The target is a J domain-containing protein from Mesangiospermae.

Target sequence: MGADYYKVLGVDRGAGDDDLKKAYRKLAMRWHPDKNSTNKKEAETKFKEISVAYEVARPSLSLCICCQD

Starting binder: GPPPPISPDAREVVRFLLEADPRVFSPEQRAAGERAARGDREALGRFLRAVVEAARGDPTALNTAKLLFVALEDQDLPEKRLYAEELRRRLLAQ

Backbone model:
């Protein structure tokens, strides 16, 4: 059981797809390891957590190829 | 009709990646990224390939590839079709 993925992304559970995507992008850019050289290991962990949270909340990669009919 | 223009948000992500670590990209890959940031769709495909290739050599770069792929969700690029399943498989396995 992971964290509340909407809480990880800092958005309301009623947030729409565009708001989820914007939140993901802002956090991903904030925590990108190359922008956090003094705490790179922590940044890598948060970057991964944010990426997983977005995929669970809006599974876009699973719908990109196999589920587009 | 012509394909949709590259969104400002997608171009912002491209610029961000170019600035984040200038050593990751070769001069040719940087040129592709810079043209992509100005709206060059063919160059965008080449830049996406560069980011995915970097991720094969560095697991921490995998999430960088996801960031770009999500930013390009509305773009119909052959490179997206080529790499999407590999990216998904690796992302879920990390």

All structures and binding outcomes described here are computed predictions, not measurements.

## Mutant 1: A20V+P59E

Binder A20 only grazes target H32, D34 and K35, and P59 has no lasting contact. With A20V+P59E, the binder is predicted to hold the target more tightly than the starting design does.

The pose shifts: V20 rests against H32 and K35, while E59 and binder E19 form salt bridges with target K48 and K35, respectively. Fuller packing and complementary charge may both help. This becomes the working design.

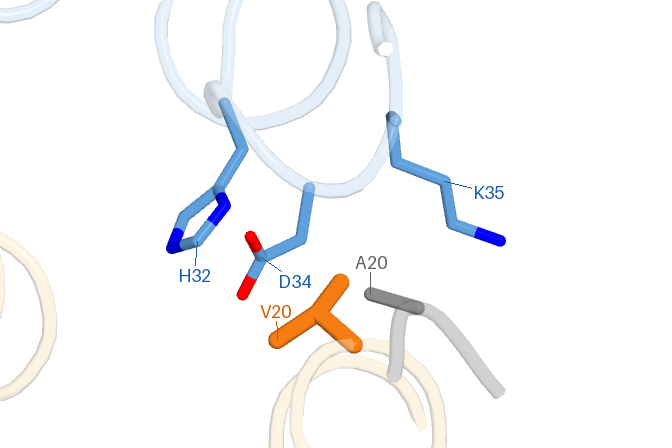
A20V beside target H32, D34 and K35, with the old side chain gray, the new one orange and target residues blue. Only one of the repeated predictions is pictured each time, with dashes for its possible hydrogen bonds; the text goes by what most predictions agree on, which may be fewer bonds.

## Mutant 2: K80T

Binder K80, in helix 5, brushes target Q68. For K80T, the predicted verdict is an impaired binder.

T80 has no steady partner, and binder E59 loses its salt bridge to target K48. The slight local change does not readily explain the result.

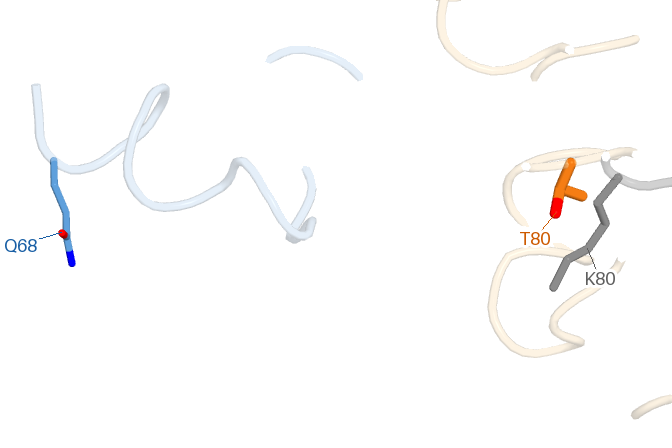
K80T with target Q68.

## Mutant 3: A71W

Binder A71, in helix 4, makes no regular contact with the target. If it undergoes A71W, the complex is expected to form far less readily.

W71 lies against target K21, K22 and R25. Despite the added contact, a bulky indole probably fits poorly among these long, charged side chains.

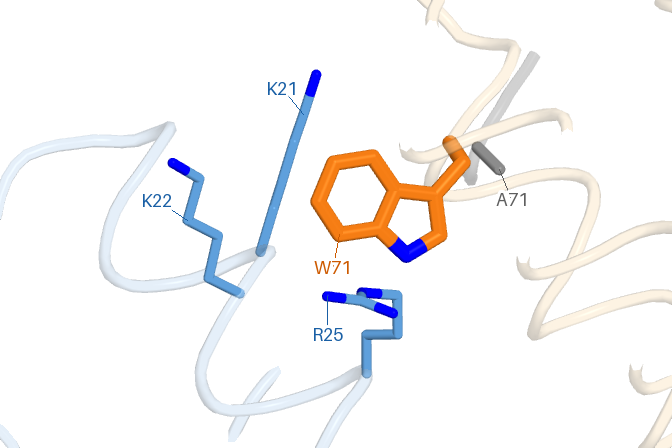
A71W with target K21, K22 and R25.

## Mutant 4: F16Y+L67Y

Binder F16 rests on target M29, H32 and K35. Binder L67 sits against target Y24, R25 and A28, with a backbone hydrogen bond to Y24. If F16Y+L67Y is introduced, the prediction is a large impairment.

No reliable binding arrangement emerges. Either tyrosine could bring too much bulk or an unsatisfied hydroxyl into a snug site.

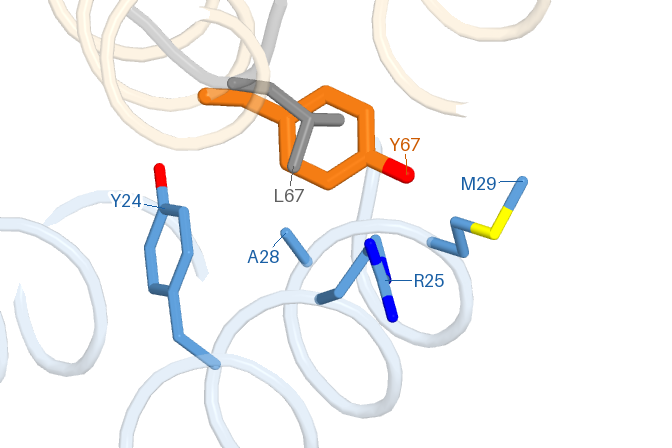
L67Y with target Y24, R25, A28 and M29.

## Mutant 5: E73Y+A84F

Binder E73, in a loop, forms a salt bridge with target K21, while A84 skims target I65 and C66. E73Y+A84F gives a far looser predicted binder than the working design.

F84 settles against I65 and C66, but Y73 hardly reaches target K21 or R58, and the hydrogen bonds to target S51 disappear. Losing the acid is a plausible cause, though F84 may contribute.

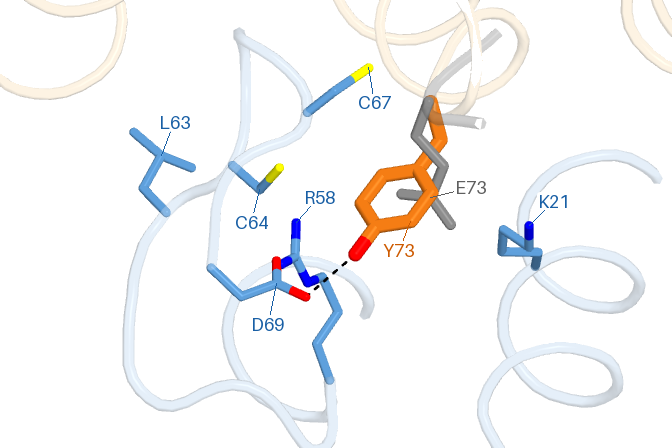
E73Y with target K21, R58, L63, C64, C67 and D69.

## Mutant 6: E12G+V70Q

Binder E12 leans on target M29, and V70 nestles among target K21, Y24 and Y54. The computed verdict on E12G+V70Q is impaired binding.

G12 loses contact, while Q70 keeps the valine's neighbors and adds a hydrogen bond to target R25. Glycine may loosen helix 1, or an amide may suit the aromatic patch less well than valine.

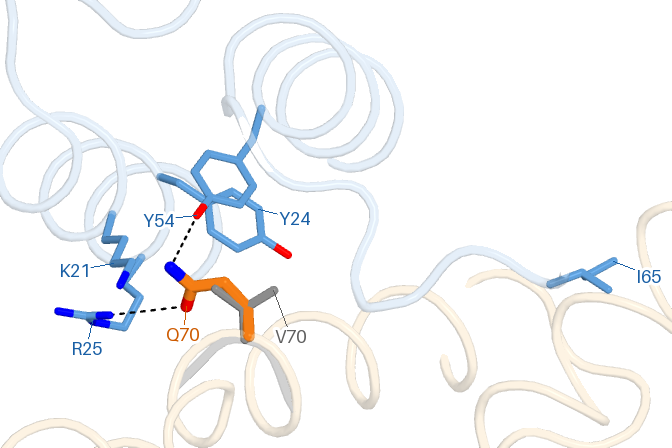
V70Q with target K21, Y24, R25, Y54 and I65.

## Mutant 7: L67F+R88M

Binder L67 occupies the site at target Y24, R25 and A28, and R88 hydrogen-bonds to the backbone of target C66. With L67F+R88M, the complex is predicted to form much less readily.

F67 extends to target M29, M88 scarcely meets C66, and the hydrogen bonds to target S51 are lost. The ring may displace helix 4, although the missing arginine could also matter.

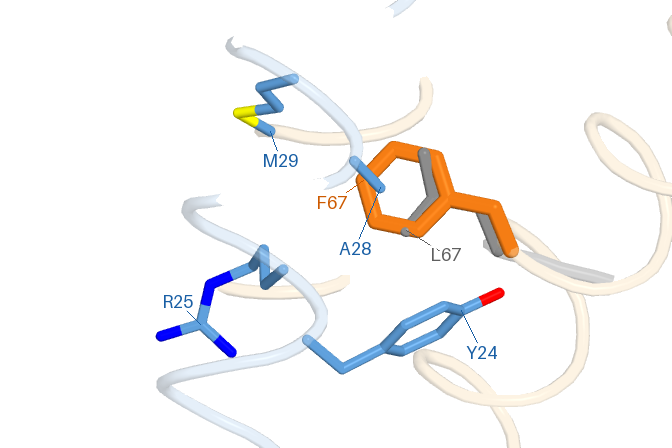
L67F with target Y24, R25, A28 and M29.

## Mutant 8: K80V

Binder K80 has only a glancing contact with target Q68. Introducing K80V leaves predicted binding about unchanged.

V80 touches nothing consistently, while binder L87 and R88 meet target I65. The lysine appears dispensable, though the contacts leave unclear why similarly sized threonine fares worse than valine. The working design keeps K80.

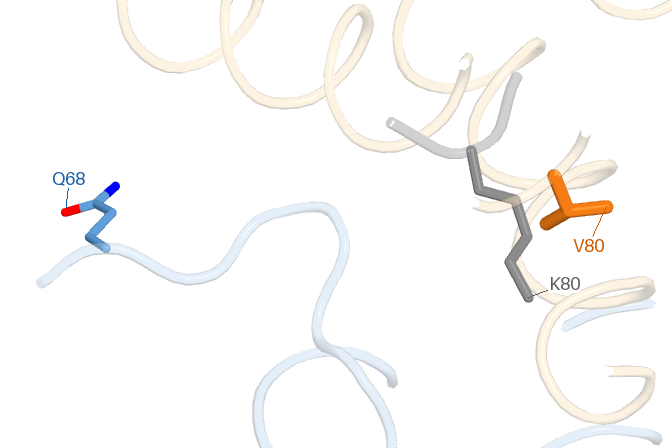
K80V with target Q68.

## Mutant 9: N63V+K80S

Binder N63 lies against target F47 and S51 and hydrogen-bonds to S51; K80 brushes target Q68. N63V+K80S is modelled as a far looser binder.

V63 retains only F47, S80 has no partner, and binder L67 loses its backbone bond to target Y24. Valine's inability to bond with S51 is a likely cost, but S80 may share the blame.

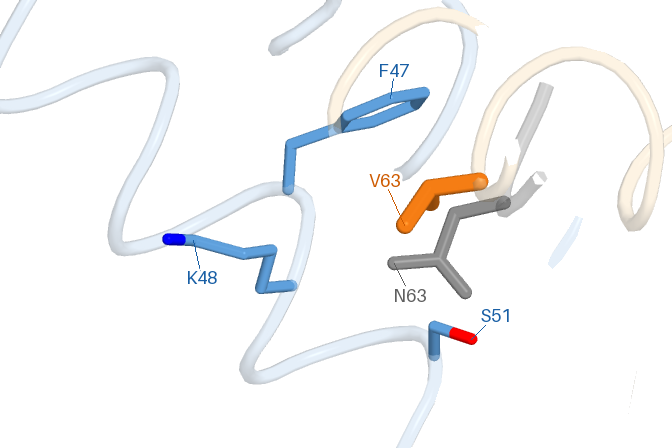
N63V with target F47, K48 and S51.

## Mutant 10: K66Y

Binder K66 hydrogen-bonds to target S51 and forms a salt bridge with target E55. For K66Y, the predicted verdict is an improved binder.

Y66 fits against target Y24, S51, Y54 and E55 and hydrogen-bonds to E55, which now forms a salt bridge with binder R88. Tyrosine probably suits this site because its ring covers aromatic surface while its hydroxyl serves the acid. K66Y joins the working design.

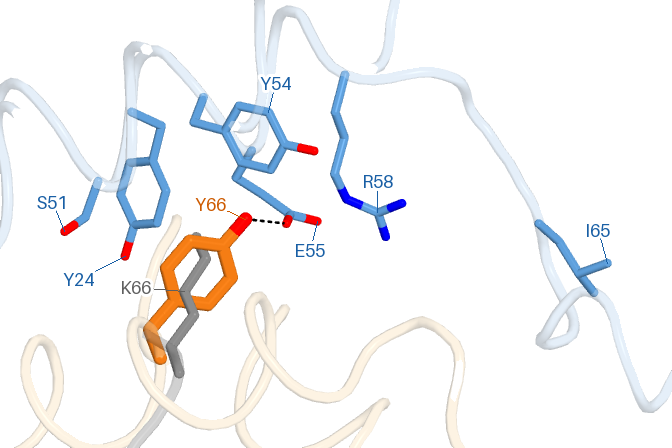
K66Y with target Y24, S51, Y54, E55, R58 and I65.

## Mutant 11: F16H+Y66H

Binder F16 covers target M29, H32 and K35, while Y66 spans target Y24, S51, Y54 and E55. After F16H+Y66H, the complex is expected to form less readily.

H16 hydrogen-bonds to the M29 backbone but leaves H32 and K35. H66 bonds to Y24 and E55 but leaves Y54. The added polar bonds apparently cannot replace the coverage of the larger rings.

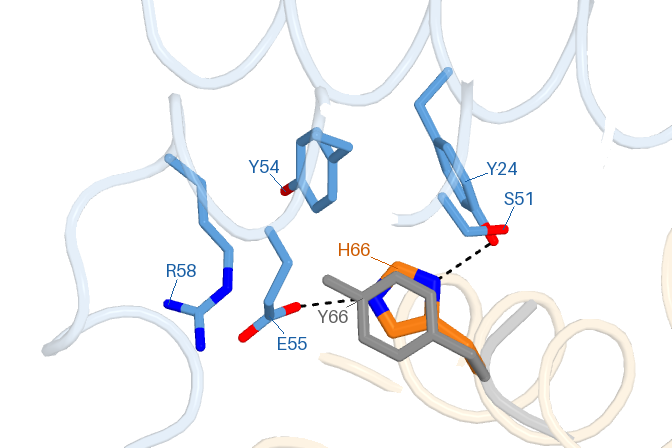
Y66H with target Y24, S51, Y54, E55 and R58.

## Mutant 12: V13Q+D21Q

Binder V13 rests against target R25, and binder D21 sits near the like charge of target D34. If V13Q+D21Q is introduced, the prediction is an improvement.

Q13 hydrogen-bonds to R25, and Q21 has no steady contact. Binder D9 gains a backbone hydrogen bond with R25, and the salt bridge from binder E19 to target K35, lost with K66Y, returns. A polar partner for the arginine and relief of repulsion could each help. Both substitutions enter the working design.

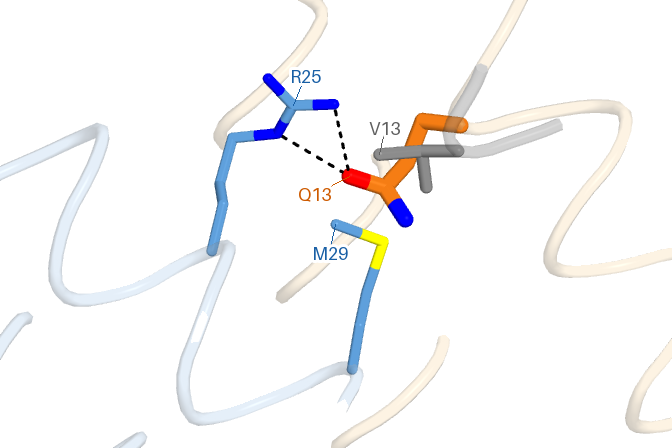
V13Q with target R25 and M29.

## Mutant 13: Q13W

Binder Q13 hydrogen-bonds to target R25. Q13W yields a much looser predicted binder than the working design.

W13 lies across target R25 and M29, and the pose moves, breaking the hydrogen bonds from binder D9 to R25 and binder N63 to target S51. The indole seems too large to fit without disturbing the wider interface.

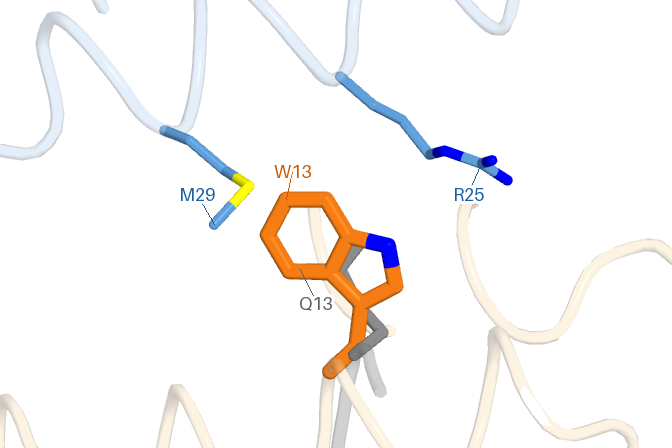
Q13W with target R25 and M29.

## Mutant 14: N63G+Q94L

Binder N63 contacts target F47 and bonds to target S51, while the terminal Q94 rests on target K48. The computed verdict on N63G+Q94L is an impaired binder.

L94 keeps the K48 contact, but G63 only skims target Y24 and F47. Losing asparagine's packing and hydrogen bond is the likelier cause, though it is not isolated.

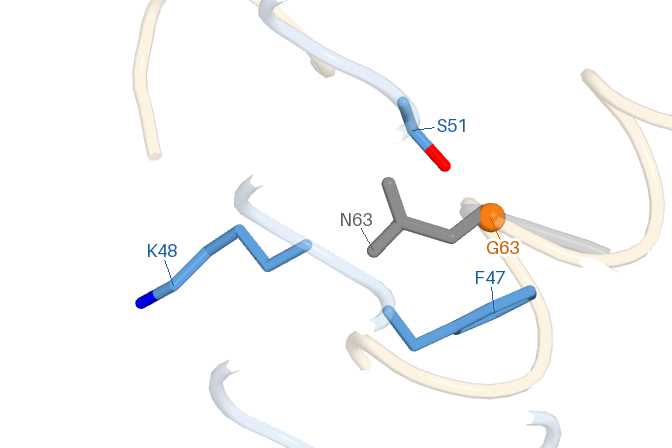
N63G with target F47, K48 and S51.

## Mutant 15: F16R+N63Q

Binder F16 lies over target M29, H32 and K35, and N63 engages target F47 and S51. With F16R+N63Q, the complex is predicted to form far less readily.

R16 keeps only M29, and Q63 meets F47 and target K48 without bonding to S51. Binder D9 and Q13 also lose their hydrogen bonds to target R25. Arginine may be unwelcome on this basic surface, and glutamine may overreach the serine.

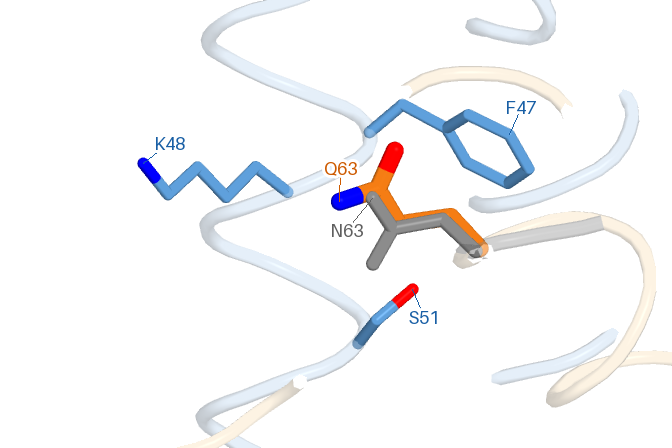
N63Q with target F47, K48 and S51.

## Mutant 16: E12V+N63H

Binder E12 now just grazes target R25, while N63 touches target F47 and bonds to S51. Introducing E12V+N63H brings a large predicted impairment.

V12 makes no lasting contact. H63 stays against F47 and S51 but hydrogen-bonds to target E55 instead. This again suggests that the S51 bond matters, although valine could also weaken helix 1.

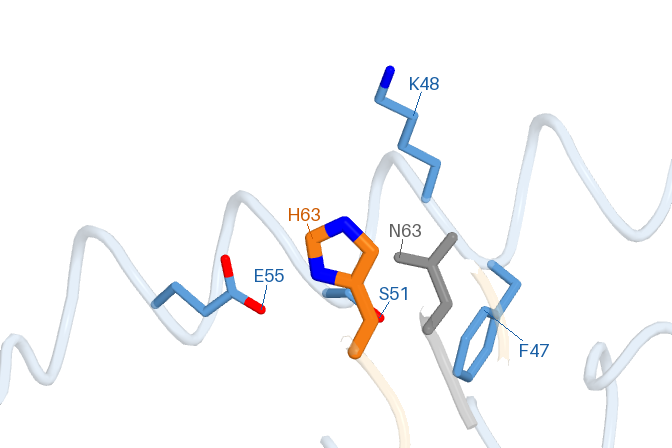
N63H with target F47, K48, S51 and E55.

## Mutant 17: E19F+L67F

Binder E19 forms a salt bridge with target K35, and L67 sits against target Y24, R25 and A28. E19F+L67F is predicted to bind far more loosely.

F19 finds no partner, and F67 trades R25 for target M29. Both the lost charge pair and crowding at position 67 are plausible costs.

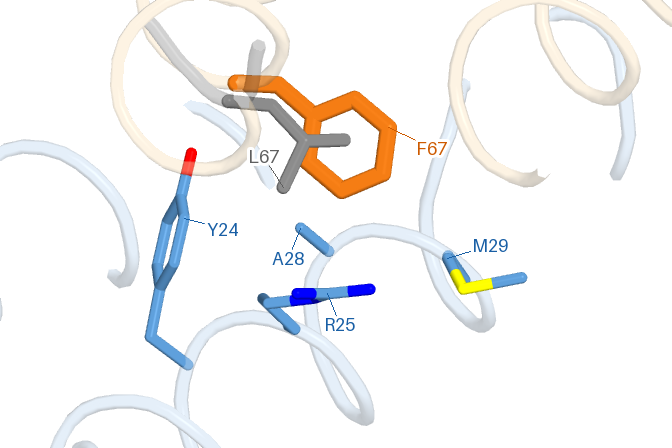
L67F with target Y24, R25, A28 and M29.

## Mutant 18: Q13N+E73I

Binder Q13 bonds to target R25, and E73 forms salt bridges with target K21 and R58. For Q13N+E73I, the computed verdict is severe impairment.

The complex has no dependable modelled arrangement, so any explanation is tentative. Asparagine may fall short of R25, and isoleucine cannot balance the positive charges.

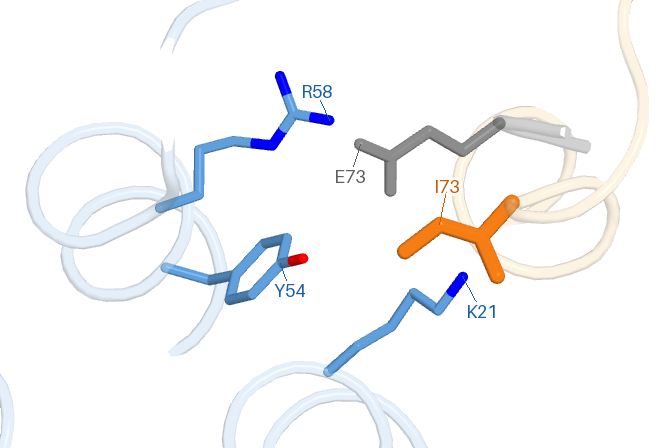
E73I, laid onto the working design's pose, with target K21, Y54 and R58.

## Mutant 19: L67F

Binder L67 fits against target Y24, R25 and A28, its backbone bonded to Y24. With L67F alone, the complex is expected to form far less readily.

F67 keeps the backbone bond but moves from R25 toward target M29. Binder D9 and Q13 lose their hydrogen bonds to R25, and E19 its salt bridge to target K35. The ring probably pries helix 1 away, and it could account for the earlier L67F outcomes too.

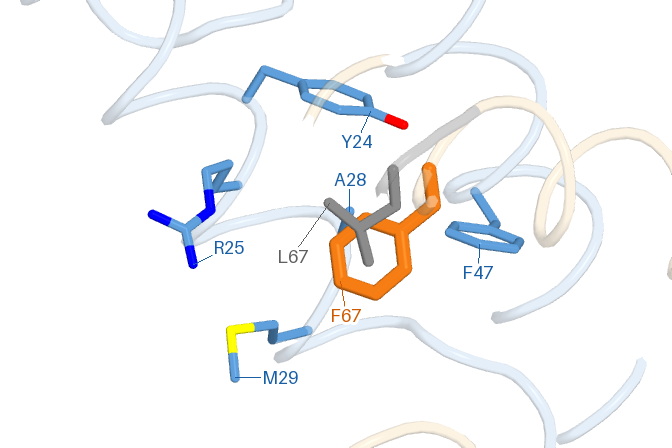
L67F with target Y24, R25, A28, M29 and F47.

## What the target wants

The best design is mutant 12, carrying V13Q+A20V+D21Q+P59E+K66Y. It has a confidently modelled interface and is predicted to bind far better than the starting binder.

Final binder: GPPPPISPDAREQVRFLLEVQPRVFSPEQRAAGERAARGDREALGRFLRAVVEAARGDETALNTAYLLFVALEDQDLPEKRLYAEELRRRLLAQ

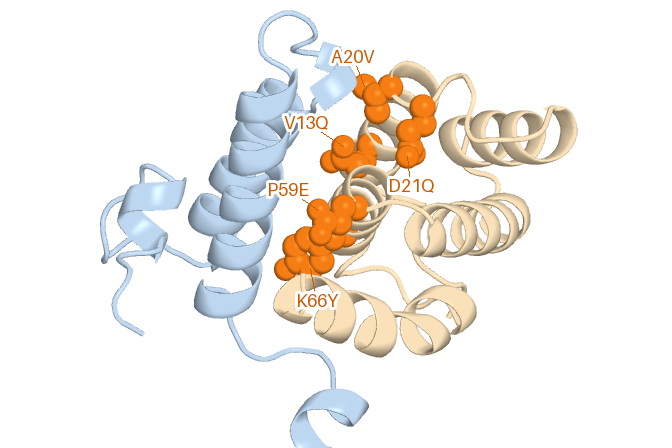
The final complex, with the target pale blue, the binder pale orange and side chains that differ from the start as orange spheres.

In binder helix 4, the predictions favor leucine at 67 against target Y24, R25 and A28, and tyrosine at 66 against target Y24, Y54 and E55. They also appear to favor compact, nonpolar V70 beside the target's tyrosines and asparagine at 63 for target S51, although both were changed only in pairs.

In helix 1, the favored design offers D9 and Q13 to target R25, with F16 and V20 covering the surface around target H32 and K35, and a neutral residue at 21 near target D34. Complementary charges surround this core: binder E19, E59, E73 and R88 pair with target K35, K48, K21/R58 and E55, respectively.

The predictions argue against phenylalanine at binder position 67, tryptophan at 13 or 71 and, less directly, removing the acid at 73. Added bulk is favored where it complements the surface and leaves the surrounding polar network largely in place.